Interviewer: The target is the prophage MuSo1 transcriptional regulator, a Cro/CI family protein.

Target sequence: MTLDSNSRDIAMYARGDSMEPTIYSGDSLVIDKTMSSVTSDGGIYVINYDGELFVQRVQKQFHGTVEITSDNKNYGDIVIPSSDLNTLRIIGRVVWSGHPMI

Starting nanobody, numbered sequentially: QVQLQESGGGLVQAGDSLRLSCAASGRTFSNYWMGWFRQAPGKEREFVAASRGAIKYADSVKGRFTISRNNAKNTVYLQMNSLKPEDTAVYYCVATTKKLGLGKFEPEDFDYWGQGTQVTVSS

Computed backbone of the complex, before any changes:
Amino acid sequence: MTLDSNSRDIAMYARGDSMEPTIYSGDSLVIDKTMSSVTSDGGIYVINYDGELFVQRVQKQFHGTVEITSDNKNYGDIVIPSSDLNTLRIIGRVVWSGHPMI
Amino acid sequence: QVQLQESGGGLVQAGDSLRLSCAASGRTFSNYWMGWFRQAPGKEREFVAASRGAIKYADSVKGRFTISRNNAKNTVYLQMNSLKPEDTAVYYCVATTKKLGLGKFEPEDFDYWGQGTQVTVSS
Repeated sequence: MTLDSNSRDIAMYARGDSMEPTIYSGDSLVIDKTMSSVTSDGGIYVINYDGELFVQRVQKQFHGTVEITSDNKNYGDIVIPSSDLNTLRIIGRVVWSGHPMI
Repeated sequence: QVQLQESGGGLVQAGDSLRLSCAASGRTFSNYWMGWFRQAPGKEREFVAASRGAIKYADSVKGRFTISRNNAKNTVYLQMNSLKPEDTAVYYCVATTKKLGLGKFEPEDFDYWGQGTQVTVSS
């Protein structure tokens, strides 16, 4: 697969089931690191939360609040107020996902 | 010696509201997760909500339950609105000093447990 070949895209593999059925463990992800600001429309991002990396759905809400949701309903959602945003860093936006057929 | 003391449980009708409180003693939890699990008869303990600044809710209670804290009193609250018979359970106050991530919160993640308070919602 050919992507924009600048140095700002990275590839990685998803781990865990928190984003099922959207992303399965072992899926390949392409991340655009230039997309490190969360929008009100939201998207799927690679984030660092309190020192650990995650792939989650992230949406900016009013008053600087950020909501982090798992597409797997068994995981629950997290709301981070603006006063606690120092625990959260956006690495980049997932712009493609897929898995090998074999 | 850390102790968690729940209060505010009781018998209510479906659609009613109830507020649980949990006071911690023996140490401060201001910057640590405090929250609630529940256990219905014959079922496993189920995560309900927790707060450390960031707030996490189980999907089954989001929009109906609100967690809040009074750090000066070392106390966590659970406001339960629009109660359903399915909410009937023993509610346990929980706390931990572990650094929990965004994964599922499981009972073994929490070091401290209260004795529980019964909430019964009749139809």

Designer: Every structure and effect here comes from a prediction model and its scoring, with nothing measured in a lab.

Interviewer: The first design changes the nanobody's Lys56 to Met, Leu100 to Trp and Gly101 to Val. Lys56, in CDR2, hydrogen-bonds to the target's Tyr75 backbone and rests against its Ile78. In CDR3, Leu100 has no steady contact and Gly101 grazes target Phe54.

Designer: Predicted affinity falls. The model cannot place this nanobody confidently, and the three effects cannot be separated.

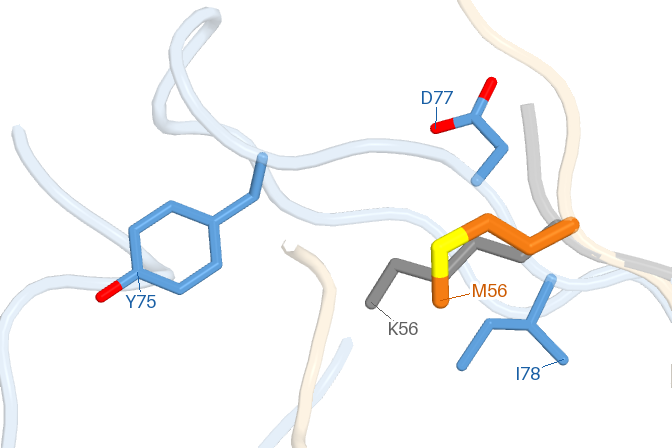
Lys56 to Met near target Tyr75, Asp77 and Ile78, with the old side chain gray, the new orange and the target blue. These views use one predicted model apiece and draw its polar contacts as dashes; the description keeps to bonds found in a majority of the models.

Interviewer: What about Gly53 to Phe, Ala54 to Met and Gly101 to Trp? In CDR2, Gly53 skims target Pro81 and Asp84, and Ala54's backbone hydrogen-bonds to that aspartate.

Designer: This is expected to be a weaker binder. Its placement is uncertain, perhaps because so much added bulk cannot fit.

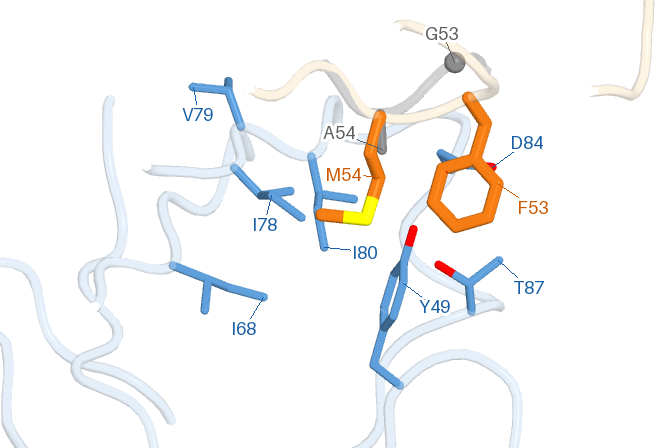
Ala54 to Met and Gly53 to Phe, overlaid on the parent pose near target Ile78, Ile80 and Asp84.

Interviewer: And Lys56 to Val alone, beside target Tyr75 and Ile78?

Designer: Predicted affinity is about level, so the parent sequence stays. Valine touches target Gly76 and Ile78, and nanobody Gly103 gains a backbone bond to that glycine. Lost packing against target Asp50 and Asn74 may offset this.

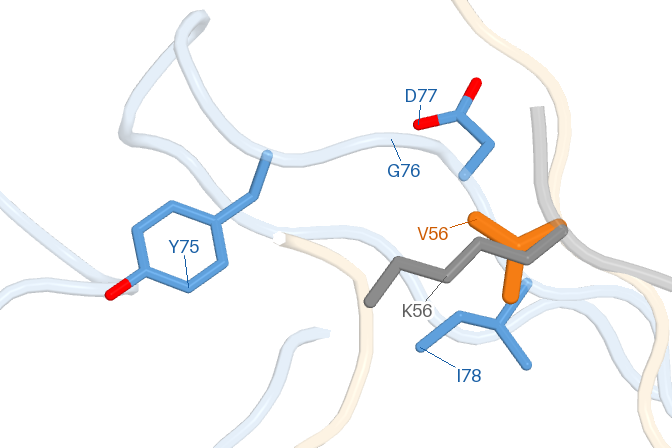
Lys56 to Val beside target Gly76 and Ile78.

Interviewer: Lys99 in CDR3 leans on target Asp50 and hydrogen-bonds to its backbone. What does Lys99 to Arg do?

Designer: It is comparable by the score and is not kept. Arginine retains the hydrogen bond and adds a salt bridge with target Asp50, apparently to little benefit.

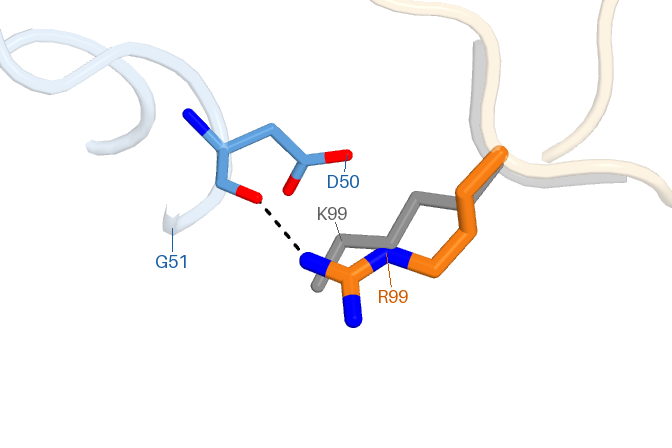
Lys99 to Arg beside target Asp50 and Gly51.

Interviewer: Leu100 to Phe, where the leucine has no stable partner?

Designer: That design is less likely to bind, by the model. No reliable pose emerges, and the contacts don't explain why.

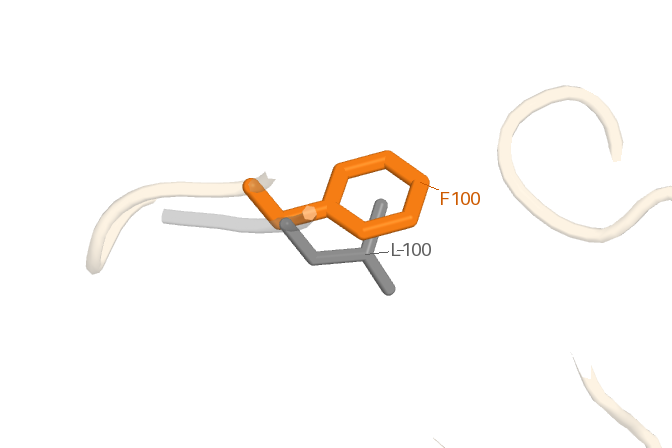
Leu100 to Phe, with no target residue close enough to draw.

Interviewer: Leu102 in CDR3 nestles against target Tyr49, Phe54 and Ile78. How does Leu102 to Trp fare?

Designer: It is inferior by the score, with no dependable pose. This hydrophobic patch may have room for leucine but not an indole ring.

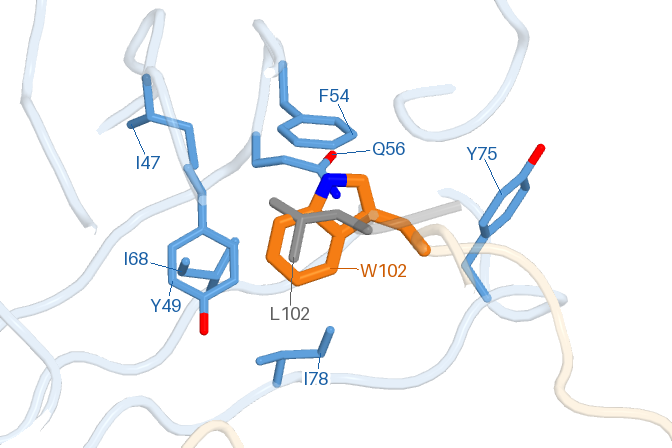
Leu102 to Trp among target Tyr49, Phe54 and Ile78.

Interviewer: And Lys99 to Tyr, at the contact with target Asp50?

Designer: Predicted affinity drops, and the docking is uncertain. Since arginine is tolerated, this acidic spot probably prefers a flexible, positive partner.

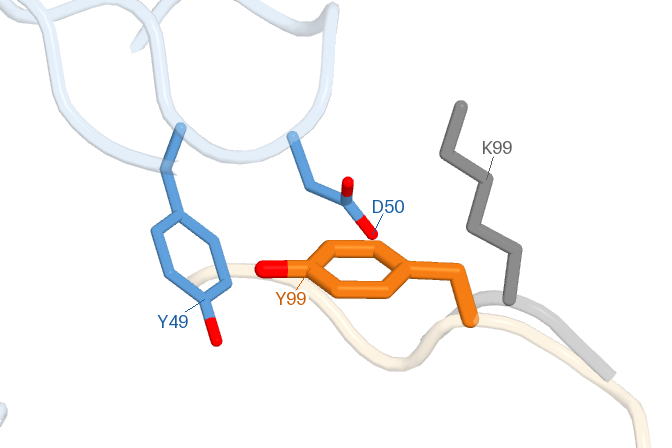
Lys99 to Tyr, overlaid on the parent pose near target Tyr49 and Asp50.

Interviewer: Take Asp59 to Leu, Gly101 to Ile and Lys104 to Val. Asp59 in CDR2 sits near the like-charged target Asp77, while Lys104 in CDR3 lies against target Asn74 and Tyr75.

Designer: The model expects a weaker binder and cannot settle its position. Any relief of repulsion may be outweighed by putting greasy groups near polar ones.

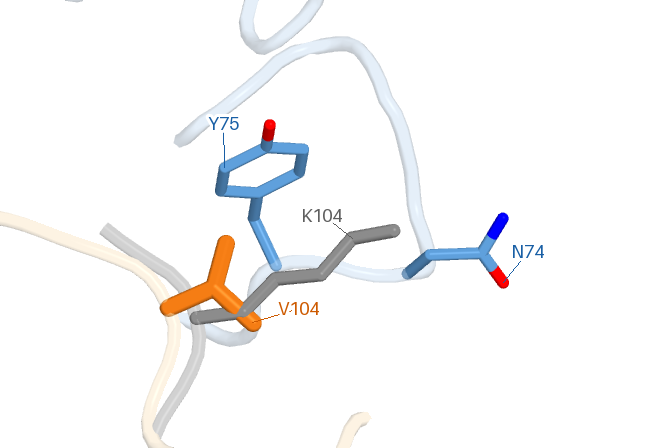
Lys104 to Val, overlaid on the parent pose near target Asn74 and Tyr75.

Interviewer: Trp33 in CDR1 only brushes target Tyr49. What about Trp33 to Phe?

Designer: By the score, it is inferior. The pose is unreliable, and so faint a contact hardly explains the loss.

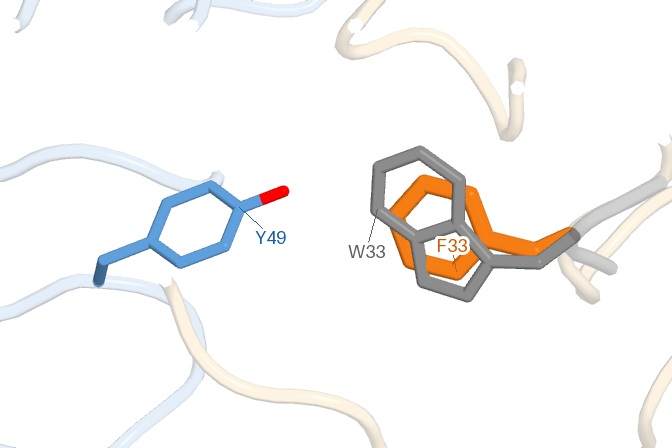
Trp33 to Phe near target Tyr49.

Interviewer: Next come Arg52 to Thr, Tyr57 to Arg and Leu102 to Arg. In CDR2, Arg52 forms a salt bridge with target Asp50, and Tyr57 pairs backbones with target Asp77. Leu102 occupies the hydrophobic patch.

Designer: Binding is less likely, by the model, which finds no convincing arrangement. Burying a charge in that patch is one plausible cause.

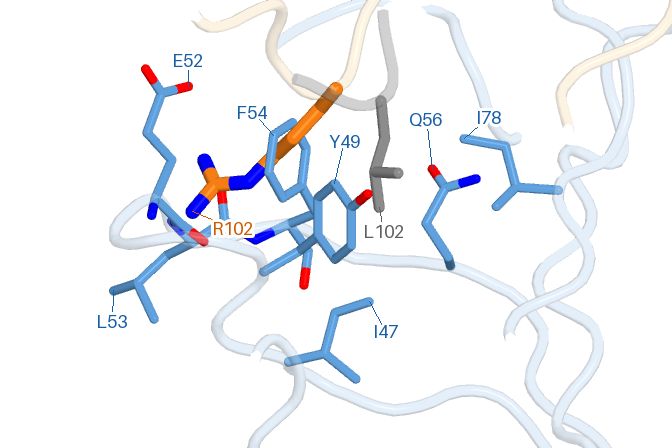
Leu102 to Arg, overlaid on the parent pose among target Tyr49, Phe54 and Ile78.

Interviewer: And Tyr57 to Trp alone, at that backbone pairing with target Asp77?

Designer: Predicted affinity rises, and this becomes the parent sequence. Tryptophan keeps the bond and reaches target Val79, probably covering more nonpolar surface. Nanobody Ala54 also meets target Ile80, though nanobody Lys99 loses its hydrogen bond.

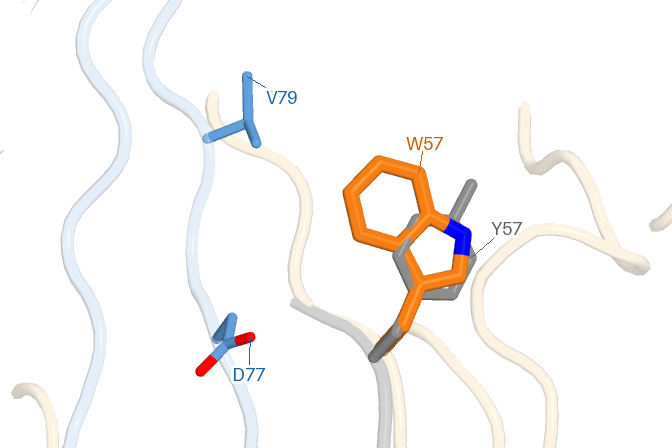
Tyr57 to Trp beside target Asp77 and Val79.

Interviewer: What of Ile55 to Ser, Trp57 to Gln and Lys99 to Leu? Ile55 pairs backbones with target Val79, Trp57 covers that valine, and Lys99 now just grazes target Asp50.

Designer: A much weaker binder is expected, with no trustworthy pose. Losing the ring and the positive charge could both matter, but neither is isolated.

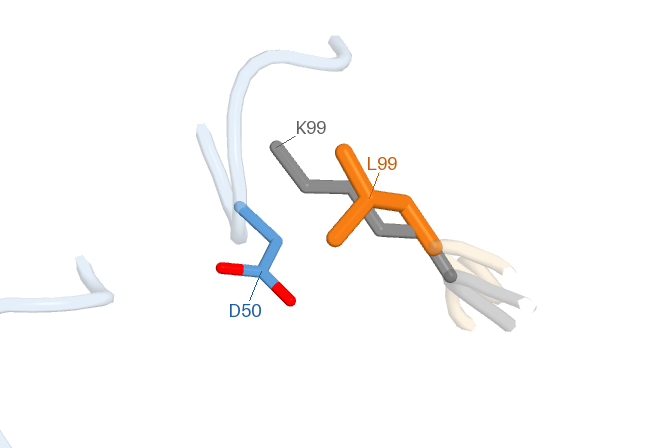
Lys99 to Leu near target Asp50.

Interviewer: Ala54 touches target Ile78 and Ile80 and hydrogen-bonds to target Asp84. What happens with Ala54 to Pro?

Designer: Predicted affinity hardly moves, so the parent sequence stands. Proline has no amide hydrogen for that bond but contacts all three residues. A new salt bridge from nanobody Lys99 to target Asp50 may help compensate.

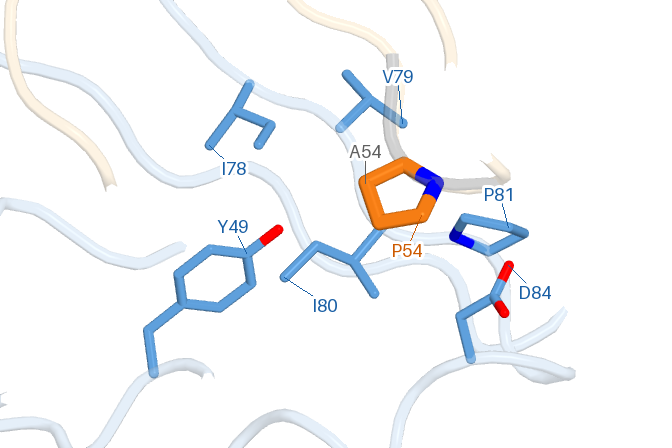
Ala54 to Pro beside target Ile78, Ile80 and Asp84.

Interviewer: How about Trp33 to Tyr, Gly101 to Glu and Leu102 to Pro? The first two positions skim the hydrophobic patch, where Leu102 now also reaches target Ile68.

Designer: Predicted affinity falls steeply, and the pose is unresolved. Proline might strip away packing and distort CDR3, though the other substitutions may contribute.

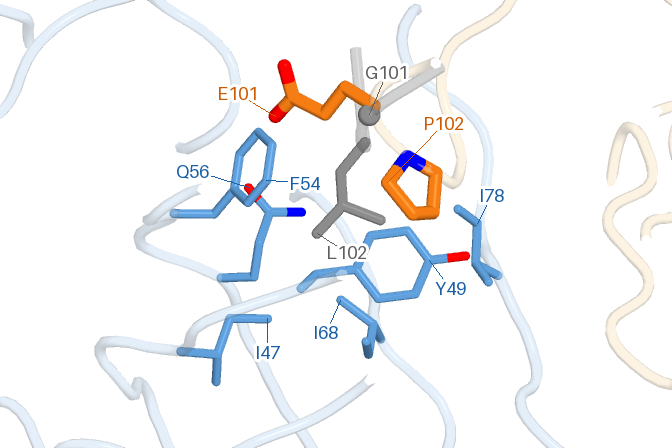
Leu102 to Pro and Gly101 to Glu, overlaid on the parent pose near target Tyr49, Phe54 and Ile78.

Interviewer: Consider Ile55 to Thr, Asp59 to Gln and Gly103 to Asn. Ile55 pairs with target Val79, Asp59 faces target Asp77, and Gly103 brushes target Tyr75.

Designer: This design is superior by the score and becomes the parent sequence. Thr55 keeps the pairing, and Asn103 makes only glancing contacts. Gln59 touches target Lys73 and hydrogen-bonds to the target's Asp77 and Tyr75 backbone. Trading repulsion for hydrogen bonds is a plausible reason, though that substitution is never tested alone.

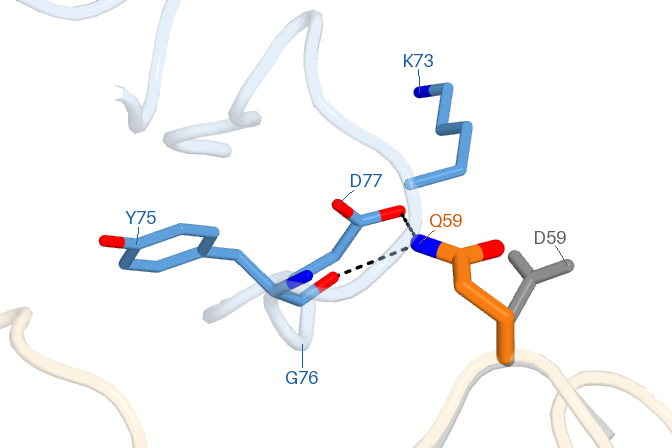
Asp59 to Gln among target Lys73, Tyr75 and Asp77.

Interviewer: Now Phe29 to Leu, Ala54 to Pro and Lys56 to Leu? Phe29 in CDR1 has no steady contact, Ala54 still bonds to target Asp84, and Lys56 lies on target Gly76 and Ile78.

Designer: The model rates it less likely to bind. Pro54 touches target Ile78 and Asp84, Leu56 only the isoleucine, and Leu102 gains target Gln56. The nanobody loses Arg52's salt bridge, Trp57's contact with target Val79 and one Trp33 had with target Ile78, which may contribute.

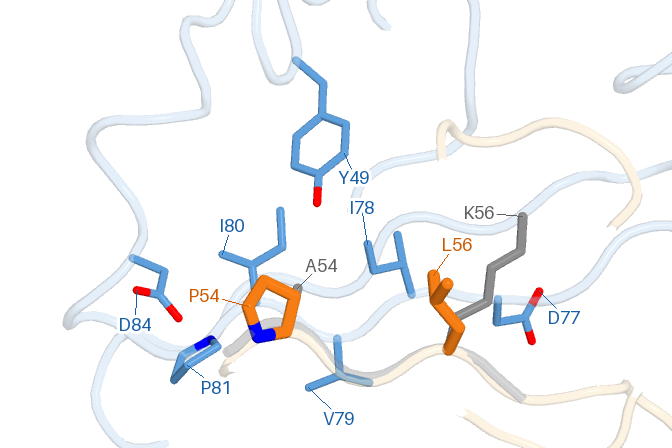
Ala54 to Pro and Lys56 to Leu near target Ile78, Ile80 and Asp84.

Interviewer: Suppose Ala54 to Pro and Lys56 to Leu come instead with Phe105 to Trp, at a CDR3 position without steady contact?

Designer: A stronger binder is expected, and all three enter the parent sequence. Trp105 meets target Gly76, Pro54 retains target Ile80, and Asn103 hydrogen-bonds to target Gln56 and Ser70. The same Arg52, Trp57 and Trp33 contacts vanish, so their loss alone cannot explain the previous result. Trp105 may seat CDR3 better, but keeping Phe29 could also matter.

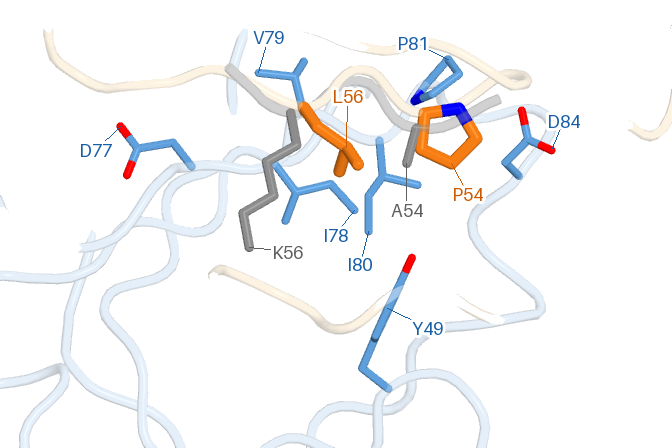
Ala54 to Pro and Lys56 to Leu beside target Ile78, Ile80 and Asp84.

Interviewer: And Thr55 to Ser, at the backbone pairing with target Val79?

Designer: Predicted affinity climbs, so serine is carried forward. The pairing persists, and the contacts offer no explanation for the gain.

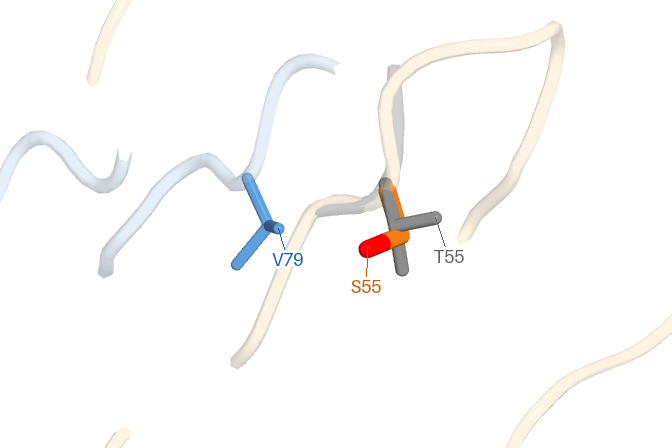
Thr55 to Ser beside target Val79.

Interviewer: What about Leu56 to Met, Trp57 to Thr and Asn103 to Leu? Leu56 touches target Ile78, and Trp57 pairs with target Asp77. Asn103 bonds to the target's Gln56, Ser70 and Gly76 backbone and rests on its Tyr75.

Designer: It is far inferior by the score. Met56 adds target Gly76 and Thr57 keeps the pairing. Leu103 touches target Ser18, Phe54 and Tyr75 but loses the hydrogen bonds, while Leu102 leaves target Gln56 and Trp105 leaves target Gly76. Nonpolar contact probably cannot replace that polar network, though removing the Trp57 ring may also cost.

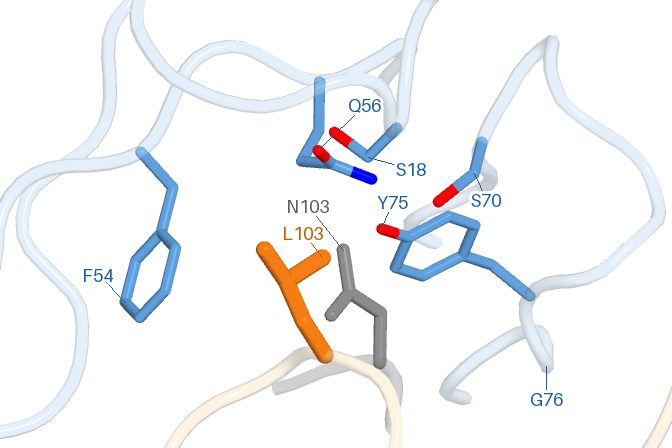
Asn103 to Leu among target Phe54, Gln56, Ser70 and Tyr75.

Interviewer: Which design comes out best overall?

Designer: The one carrying Ala54 to Pro, Ile55 to Ser, Lys56 to Leu, Tyr57 to Trp, Asp59 to Gln, Gly103 to Asn and Phe105 to Trp. It is far superior to the start by the score, with a confidently predicted interface.

Final sequence: QVQLQESGGGLVQAGDSLRLSCAASGRTFSNYWMGWFRQAPGKEREFVAASRGPSLWAQSVKGRFTISRNNAKNTVYLQMNSLKPEDTAVYYCVATTKKLGLNKWEPEDFDYWGQGTQVTVSS

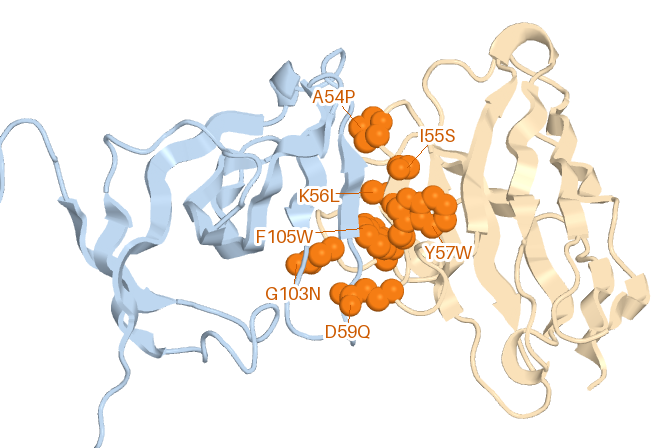
The final complex, with the target pale blue, the nanobody pale orange and side chains that differ from the start as orange spheres.

Interviewer: So what does this target want from a binder?

Designer: The predictions favor a CDR2 whose backbone at positions 55 and 57 pairs with the target strand at Val79 and Asp77. Serine at 55 and tryptophan at 57 each help as single substitutions. Nanobody Pro54 and Leu56 cover target Ile78, while Leu102 fills the patch around target Tyr49 and Phe54.

Around that core, they favor polar partners: a neutral Gln59 by target Asp77, Asn103 by target Gln56 and Ser70, a positive residue at 99 by target Asp50, and framework Lys62 bridging to target Glu67 and Asp77. Trp105 adds cover over target Gly76 and Asp77. The choices at 59, 103 and 105 are supported only in combinations.

They disfavor tryptophan at nanobody position 102, aromatics at 99 or 100, and phenylalanine at 33. Designs that replace Gly101, or put arginine or proline at 102, also lose predicted affinity, though always alongside other substitutions.